# Reshaping a nanobody against proteasome lid subunit RPN8/RPN11

The target is the proteasome lid subunit RPN8/RPN11 from Sphingomonadales.

Target sequence: MDIEVARQVVETIQREASLAYPHEACGMLLGEGSRIATALPTVNFHPNPEAHFEIDPQALIDAHRAARQGGPQVVGYYHSHPVGTAEPSQTDQAMASGDGRVWAILADGEIRFWQDNPSGFEALSHELVVD

Starting nanobody, numbered sequentially: QVQLVETGGGLVQPGGSLRLSCAASGFTFSNYRIGWARQVPGKGLEWVSYISTDDETKYQSSVKGRFTISRDNAKSTVYLQMNSLKPEDTAVYYCARFSPFGVVIDDDDDDDYWGQGTQVTVSS

Modelled complex:
Amino acid sequence: MDIEVARQVVETIQREASLAYPHEACGMLLGEGSRIATALPTVNFHPNPEAHFEIDPQALIDAHRAARQGGPQVVGYYHSHPVGTAEPSQTDQAMASGDGRVWAILADGEIRFWQDNPSGFEALSHELVVD
Amino acid sequence: QVQLVETGGGLVQPGGSLRLSCAASGFTFSNYRIGWARQVPGKGLEWVSYISTDDETKYQSSVKGRFTISRDNAKSTVYLQMNSLKPEDTAVYYCARFSPFGVVIDDDDDDDYWGQGTQVTVSS
């Protein structure tokens, strides 16, 4: 098992994706090390949100500053695919920086976790945990 | 080692103009969205503008129409042309890498990552 994911993370992502449909929902994954404790929803800042996502830059700045001040770390990101599968799209692969962060991708109610490695995305196994 | 070095700040009267430059090194510049954030006196850090790898630009509402961001990939440099400056624009301006998902900050010493910034002061 590669990572631990708090149950409320999955529930939040599912709720936000449903509310955003047919737009892509997006946000940050907060936690420590290999544990994801919180999904933080953000506004999809992209002008074409039905097929793309872009996390609100002010939300990212605030989260990184909070992390430096001892708050939860930004361990990754999430977004939803209103059409398609819970796998990184060609667009996702082109945008990835290979920084080792976790991406959670939701499609059709299924959430899968991926690690953004320099060699490409690799699927992660996860265990749901109670917070 | 990622380095972003800001220059071009200074003192200017309201209505004046300044052009900021950000020289980047230590990463593949053309692969990253680069932009500006500013530290306003007594307030937090706020985003200002960024330019994507395909030259698409974004601006915070308070600067849209007055500021123009551009990039020169051959020189690994981003510019911010600031026109019609107001006292509210007074801040230390920082250049930053913005990932496709927002700001990406390396795991190295984060204080050194932001550098010193460049001071812009708009005052009569």

All structures and binding changes here are computed, not measured.

## R to Y at position 33, D to S at position 107

What happens when CDR1 and CDR3 each lose a charge? Predicted binding is essentially unchanged, so the starting design remains the current lead. Binder R33 forms a salt bridge with target E54, whereas tyrosine meets target M95, perhaps an even trade. Position 107 has little contact to lose.

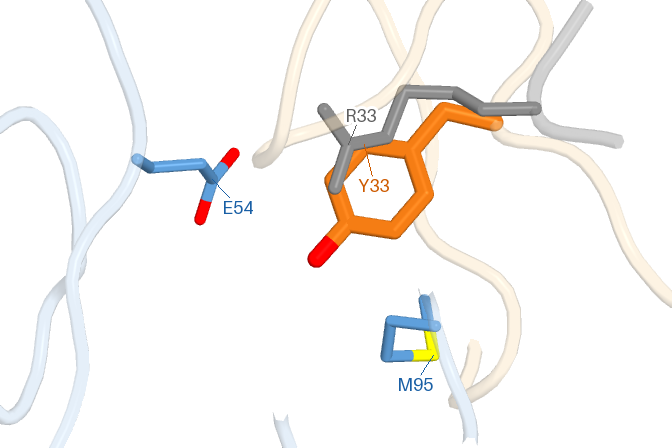
R to Y at position 33 near target E54 and M95, with the old side chain gray, the new orange and the target blue. These views use one predicted model apiece and draw its polar contacts as dashes; the description keeps to bonds found in a majority of the models.

## P to F at position 100, I to Q at position 105

Do an aromatic ring and an amide suit CDR3? Predicted affinity stays about level, and neither is kept. F100 adds target F53 to proline's contact with M95. Possibly offsetting this, Q105 loses most of isoleucine's contact with target H64 and R68.

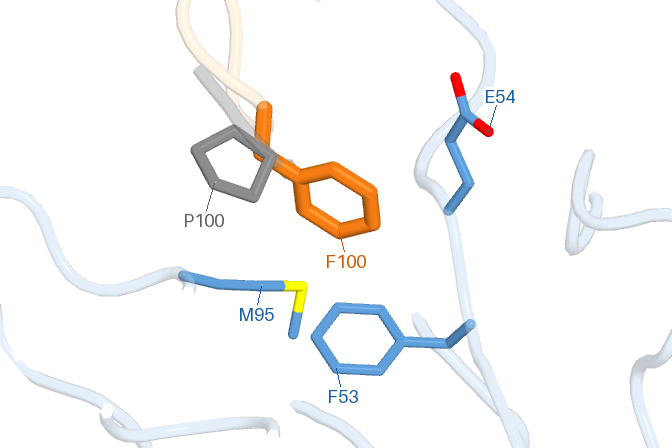
P to F at position 100, with target F53, E54 and M95.

## F to V at position 101, G to Y at position 102

What if CDR3 carries its ring one position later? The modelled interaction gets stronger, making this variant the current lead. V101 gives up target M95 but still touches F53, Y77 and W103, adding a backbone hydrogen bond to Y77. Y102 reaches target S97, where glycine only grazed L60.

Binder P100 also gains a backbone-to-backbone hydrogen bond with target I55, and binder D112 meets target R68. The smaller valine may let the loop settle closer, though either substitution could be responsible.

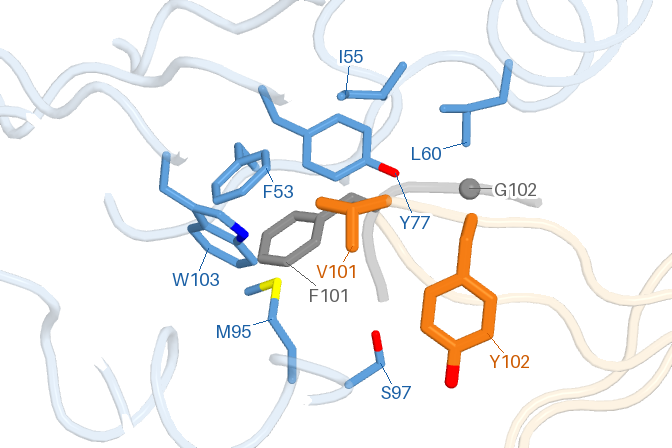
F to V at position 101 and G to Y at 102, with target F53, Y77, S97 and W103.

## R to Y at position 33, D to G at position 110

How does the CDR1 tyrosine fare alongside a CDR3 glycine? Predicted binding hardly moves, and the current lead stays. The salt bridge from position 33 to target E54 disappears, as does binder V101's hydrogen bond. Binder K58 now pairs with E54, which may compensate. Position 110 has no lasting contact either way.

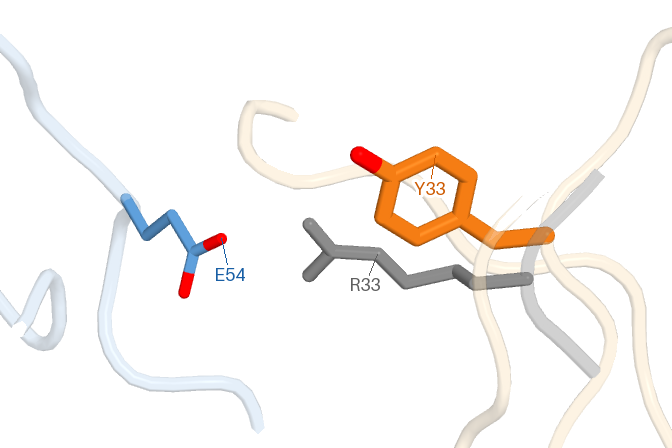
R to Y at position 33, with target E54.

## D to W at position 110, D to Y at position 111

Can aromatics replace two CDR3 aspartates? Predicted affinity is far lower, and the variant is dropped. Neither aspartate consistently touches the target, and the variant cannot be placed reliably, so contacts do not explain the loss.

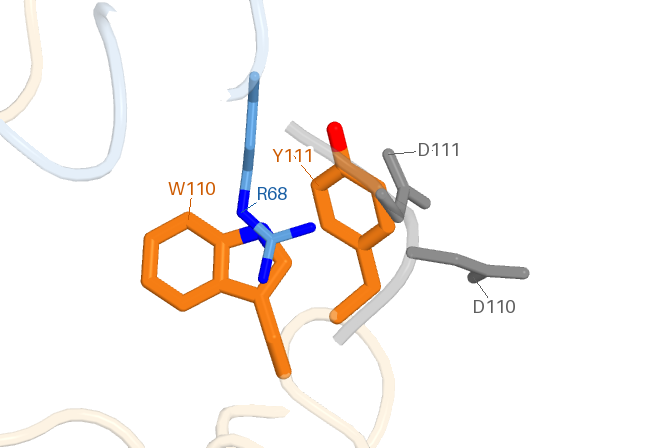
D to W at position 110 and D to Y at 111, overlaid on the earlier pose near target R68.

## Y to V at position 50, P to H at position 100

What about a smaller CDR2 residue and a CDR3 histidine? The pair is expected to hurt and is set aside. Valine cannot reproduce the hydrogen bond from binder Y50 to target E54. H100 retains proline's contacts and adds target F53, so the cost may lie in the missing bond or in histidine's bulk.

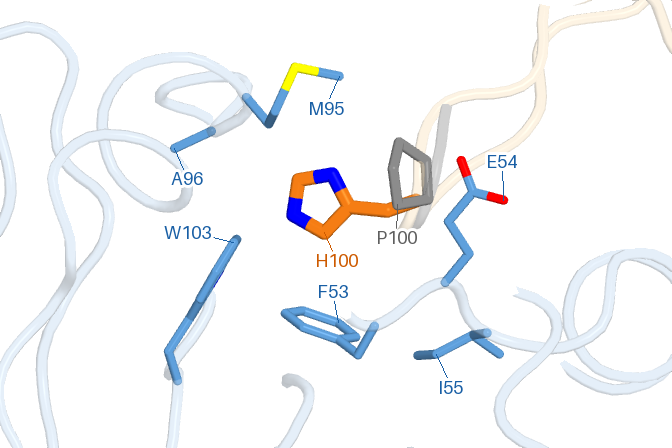
P to H at position 100, with target F53, E54, I55 and M95.

## R to K at position 33, D to Y at position 111

How does a CDR1 lysine combine with a CDR3 tyrosine? Predicted binding is reduced, so neither stays. K33 preserves the salt bridge to target E54, and position 111 still lacks a steady partner. Neighboring D112 loses target R68, perhaps a sign that the loop is disturbed.

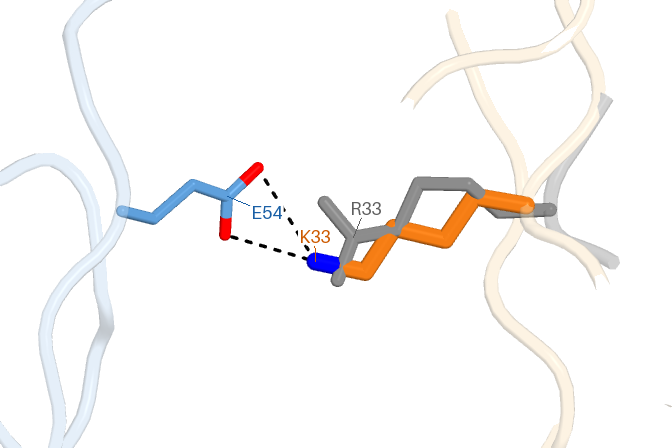
R to K at position 33, with target E54.

## Y to N at position 102, D to W at position 110

Does it matter if CDR3 loses one aromatic and gains another? The modelled interaction is about as strong, leaving the current lead in place. N102 exchanges target S97 for glancing contacts. Unlike aspartate, W110 lies against target R65 and R68, while binder D112 loses R68. These changes may cancel out.

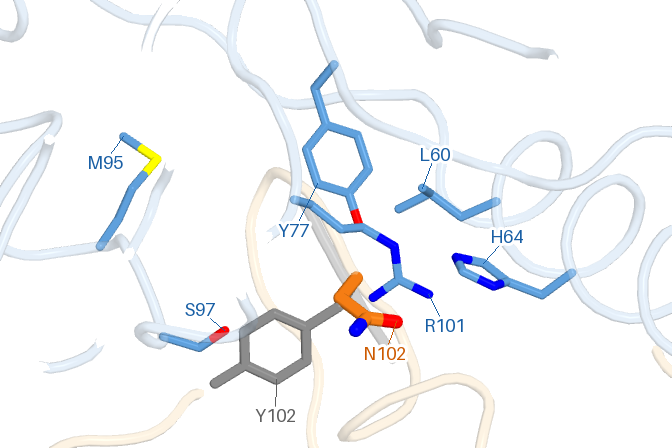
Y to N at position 102, with target L60, H64, Y77, S97 and R101.

## P to M at position 100, V to M at position 101

How do two flexible, hydrophobic side chains behave in CDR3? Predicted affinity falls, and both are discarded. M101 keeps valine's aromatic partners and adds target M95, which position 100 loses. The backbone hydrogen bonds to target I55 and Y77 both vanish, suggesting that longer side chains cannot make up for a well-seated backbone.

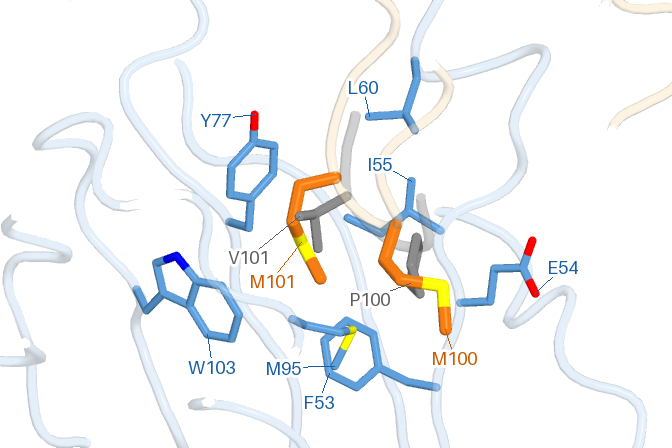
P to M at position 100 and V to M at 101, with target F53, I55, Y77 and M95.

## Y to W at position 50, V to W at position 101

What does tryptophan do in both CDR2 and CDR3? The modelled interaction gets weaker, and the current lead holds. W101 keeps valine's contacts and adds target I55 and M95. W50 touches target E54 without tyrosine's hydrogen bond. That loss, or crowding at 101, may outweigh the added contact.

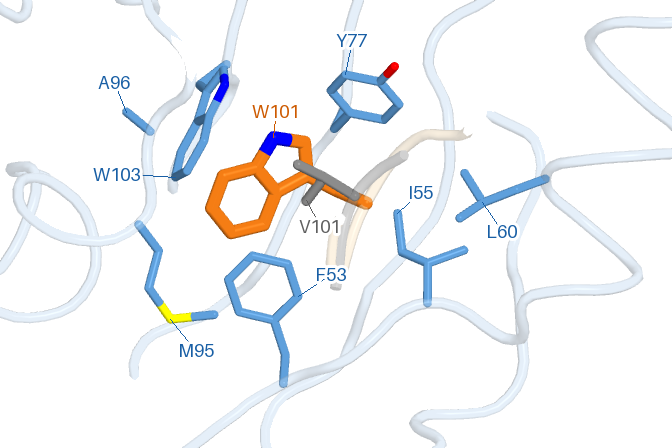
V to W at position 101, with target F53, I55, Y77, M95 and W103.

## R to K at position 33, S to V at position 99

What if the CDR1 lysine comes with a branched CDR3 residue? Predicted binding drops, so the variant is left behind. K33 still pairs with target E54, while position 99 trades a faint contact with target L60 for one with S97. Binder P100 loses target E54, and binder D112 loses target R68. Valine's branching may distort the loop.

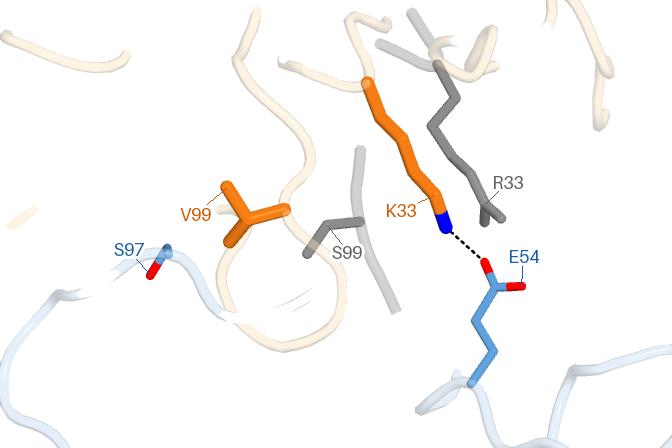
R to K at position 33 and S to V at 99, with target E54 and S97.

## S to G at position 99, P to A at position 100

How does CDR3 respond to two smaller residues? Predicted binding is improved, and this variant becomes the current lead. G99 skims target L60, as serine did. A100 loses proline's contact with target E54 but keeps M95 and the backbone bond to I55. With no new contact to explain the gain, one possibility is that a freer backbone fits with less strain.

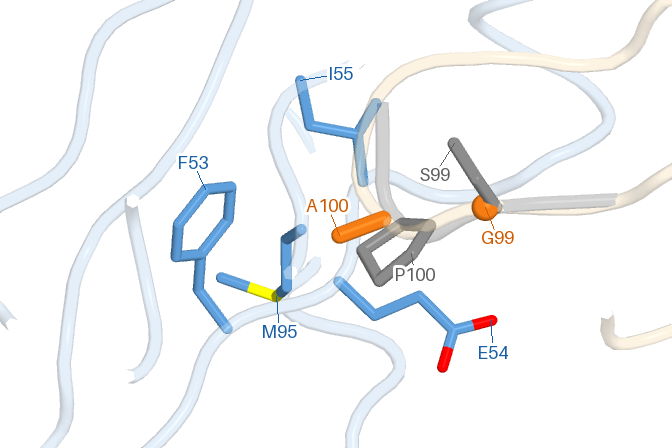
S to G at position 99 and P to A at 100, with target F53, E54, I55 and M95.

## V to Q at position 101, Y to F at position 102

What follows when CDR3 gains an amide and loses a hydroxyl? The modelled interaction gets much weaker, and neither substitution survives. Q101 touches target I55 but loses W103 and the hydrogen bond to Y77, while F102 moves from target S97 to L60. The nanobody shifts, breaking its A100 bond to target I55. Polar glutamine may be poorly suited to this aromatic patch.

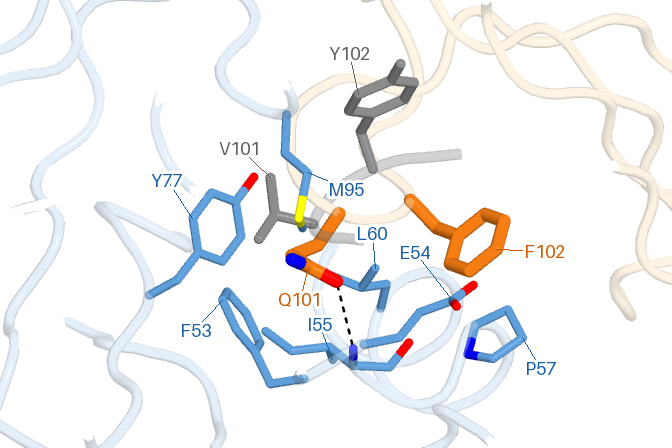
V to Q at position 101 and Y to F at 102, with target F53, I55, L60 and Y77.

## Y to S at position 102, D to E at position 110

Do a small serine and a longer acid suit CDR3? Predicted affinity is lower, so the current lead stands. S102 loses tyrosine's contact with target S97 and only brushes L60. Neither acid at 110 engages the target steadily, making the missing ring the likelier cause.

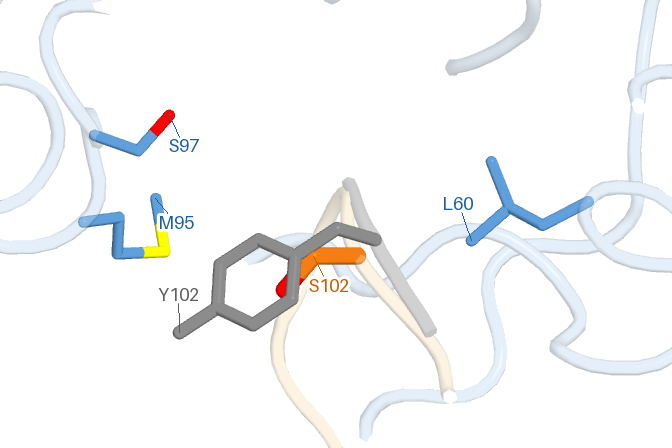
Y to S at position 102, with target L60, M95 and S97.

## R to K at position 33, D to G at position 112

What if the CDR1 lysine accompanies a glycine late in CDR3? Together they are expected to help, giving a new current lead. K33 maintains the salt bridge to target E54, while G112 keeps just a trace of aspartate's contact with target R68. The contacts do not explain the gain. Since lysine also appears in two variants with reduced predicted binding, glycine may be relaxing the loop, but its effect is never isolated.

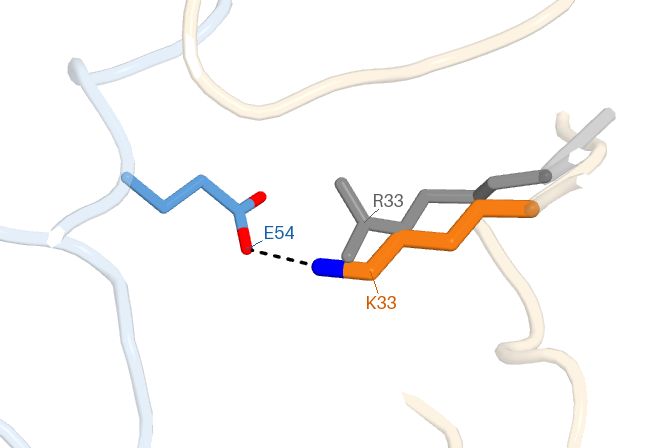
R to K at position 33, with target E54.

## K to H at position 33, A to H at position 100

Can histidine serve in both CDR1 and CDR3? Predicted binding is sharply reduced, and the pair is rejected. Histidine is mostly uncharged at neutral pH, and H33 loses the salt bridge to target E54. H100 keeps target M95 and the I55 bond, and now hydrogen-bonds to the backbone of target F53. Earlier variants tolerate losing that salt bridge, so bulk at 100 may contribute.

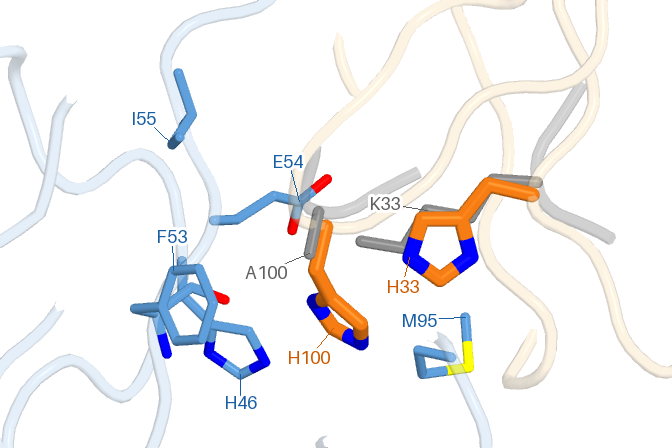
K to H at position 33 and A to H at 100, with target F53, E54, I55 and M95.

## The final design and what the target wants

The best design carries K33, G99, A100, V101, Y102 and G112. Its predicted binding is far stronger than at the start, and its interface is modelled with confidence.

Final sequence: QVQLVETGGGLVQPGGSLRLSCAASGFTFSNYKIGWARQVPGKGLEWVSYISTDDETKYQSSVKGRFTISRDNAKSTVYLQMNSLKPEDTAVYYCARFGAVYVVIDDDDDDGYWGQGTQVTVSS

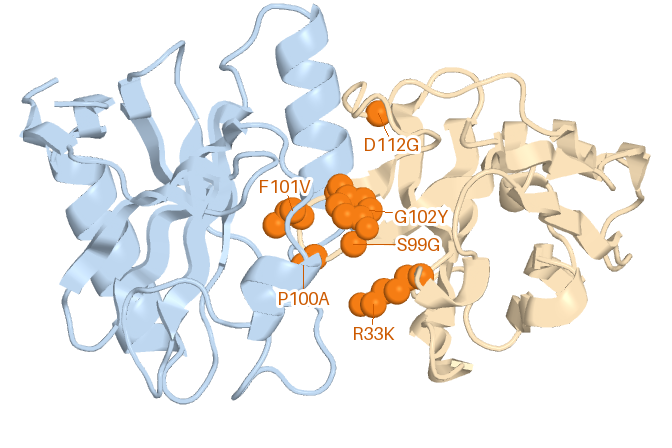
The final complex, with the target pale blue, the binder pale orange and substituted side chains as orange spheres.

The predictions favor a CDR3 whose backbone hydrogen-bonds to target I55 and Y77. That fit goes with small residues at binder positions 99 and 100, and a compact, hydrophobic valine at 101 against target F53, Y77 and W103. Tyrosine at 102 and glycine at 112 are favored too, though neither is tested alone.

Around this loop, the models favor meeting target E54 with a positive charge at binder position 33 and a hydrogen bond from Y50. Binder L45, W47, F98 and V103, never varied, supply hydrophobic contact across target F45, P57, Q58, I61 and R65.

The predictions disfavor variants that replace Y50, put histidine at 100, exchange V101 for longer side chains, or place aromatics at both 110 and 111. Here, a well-placed backbone appears to matter more than added bulk.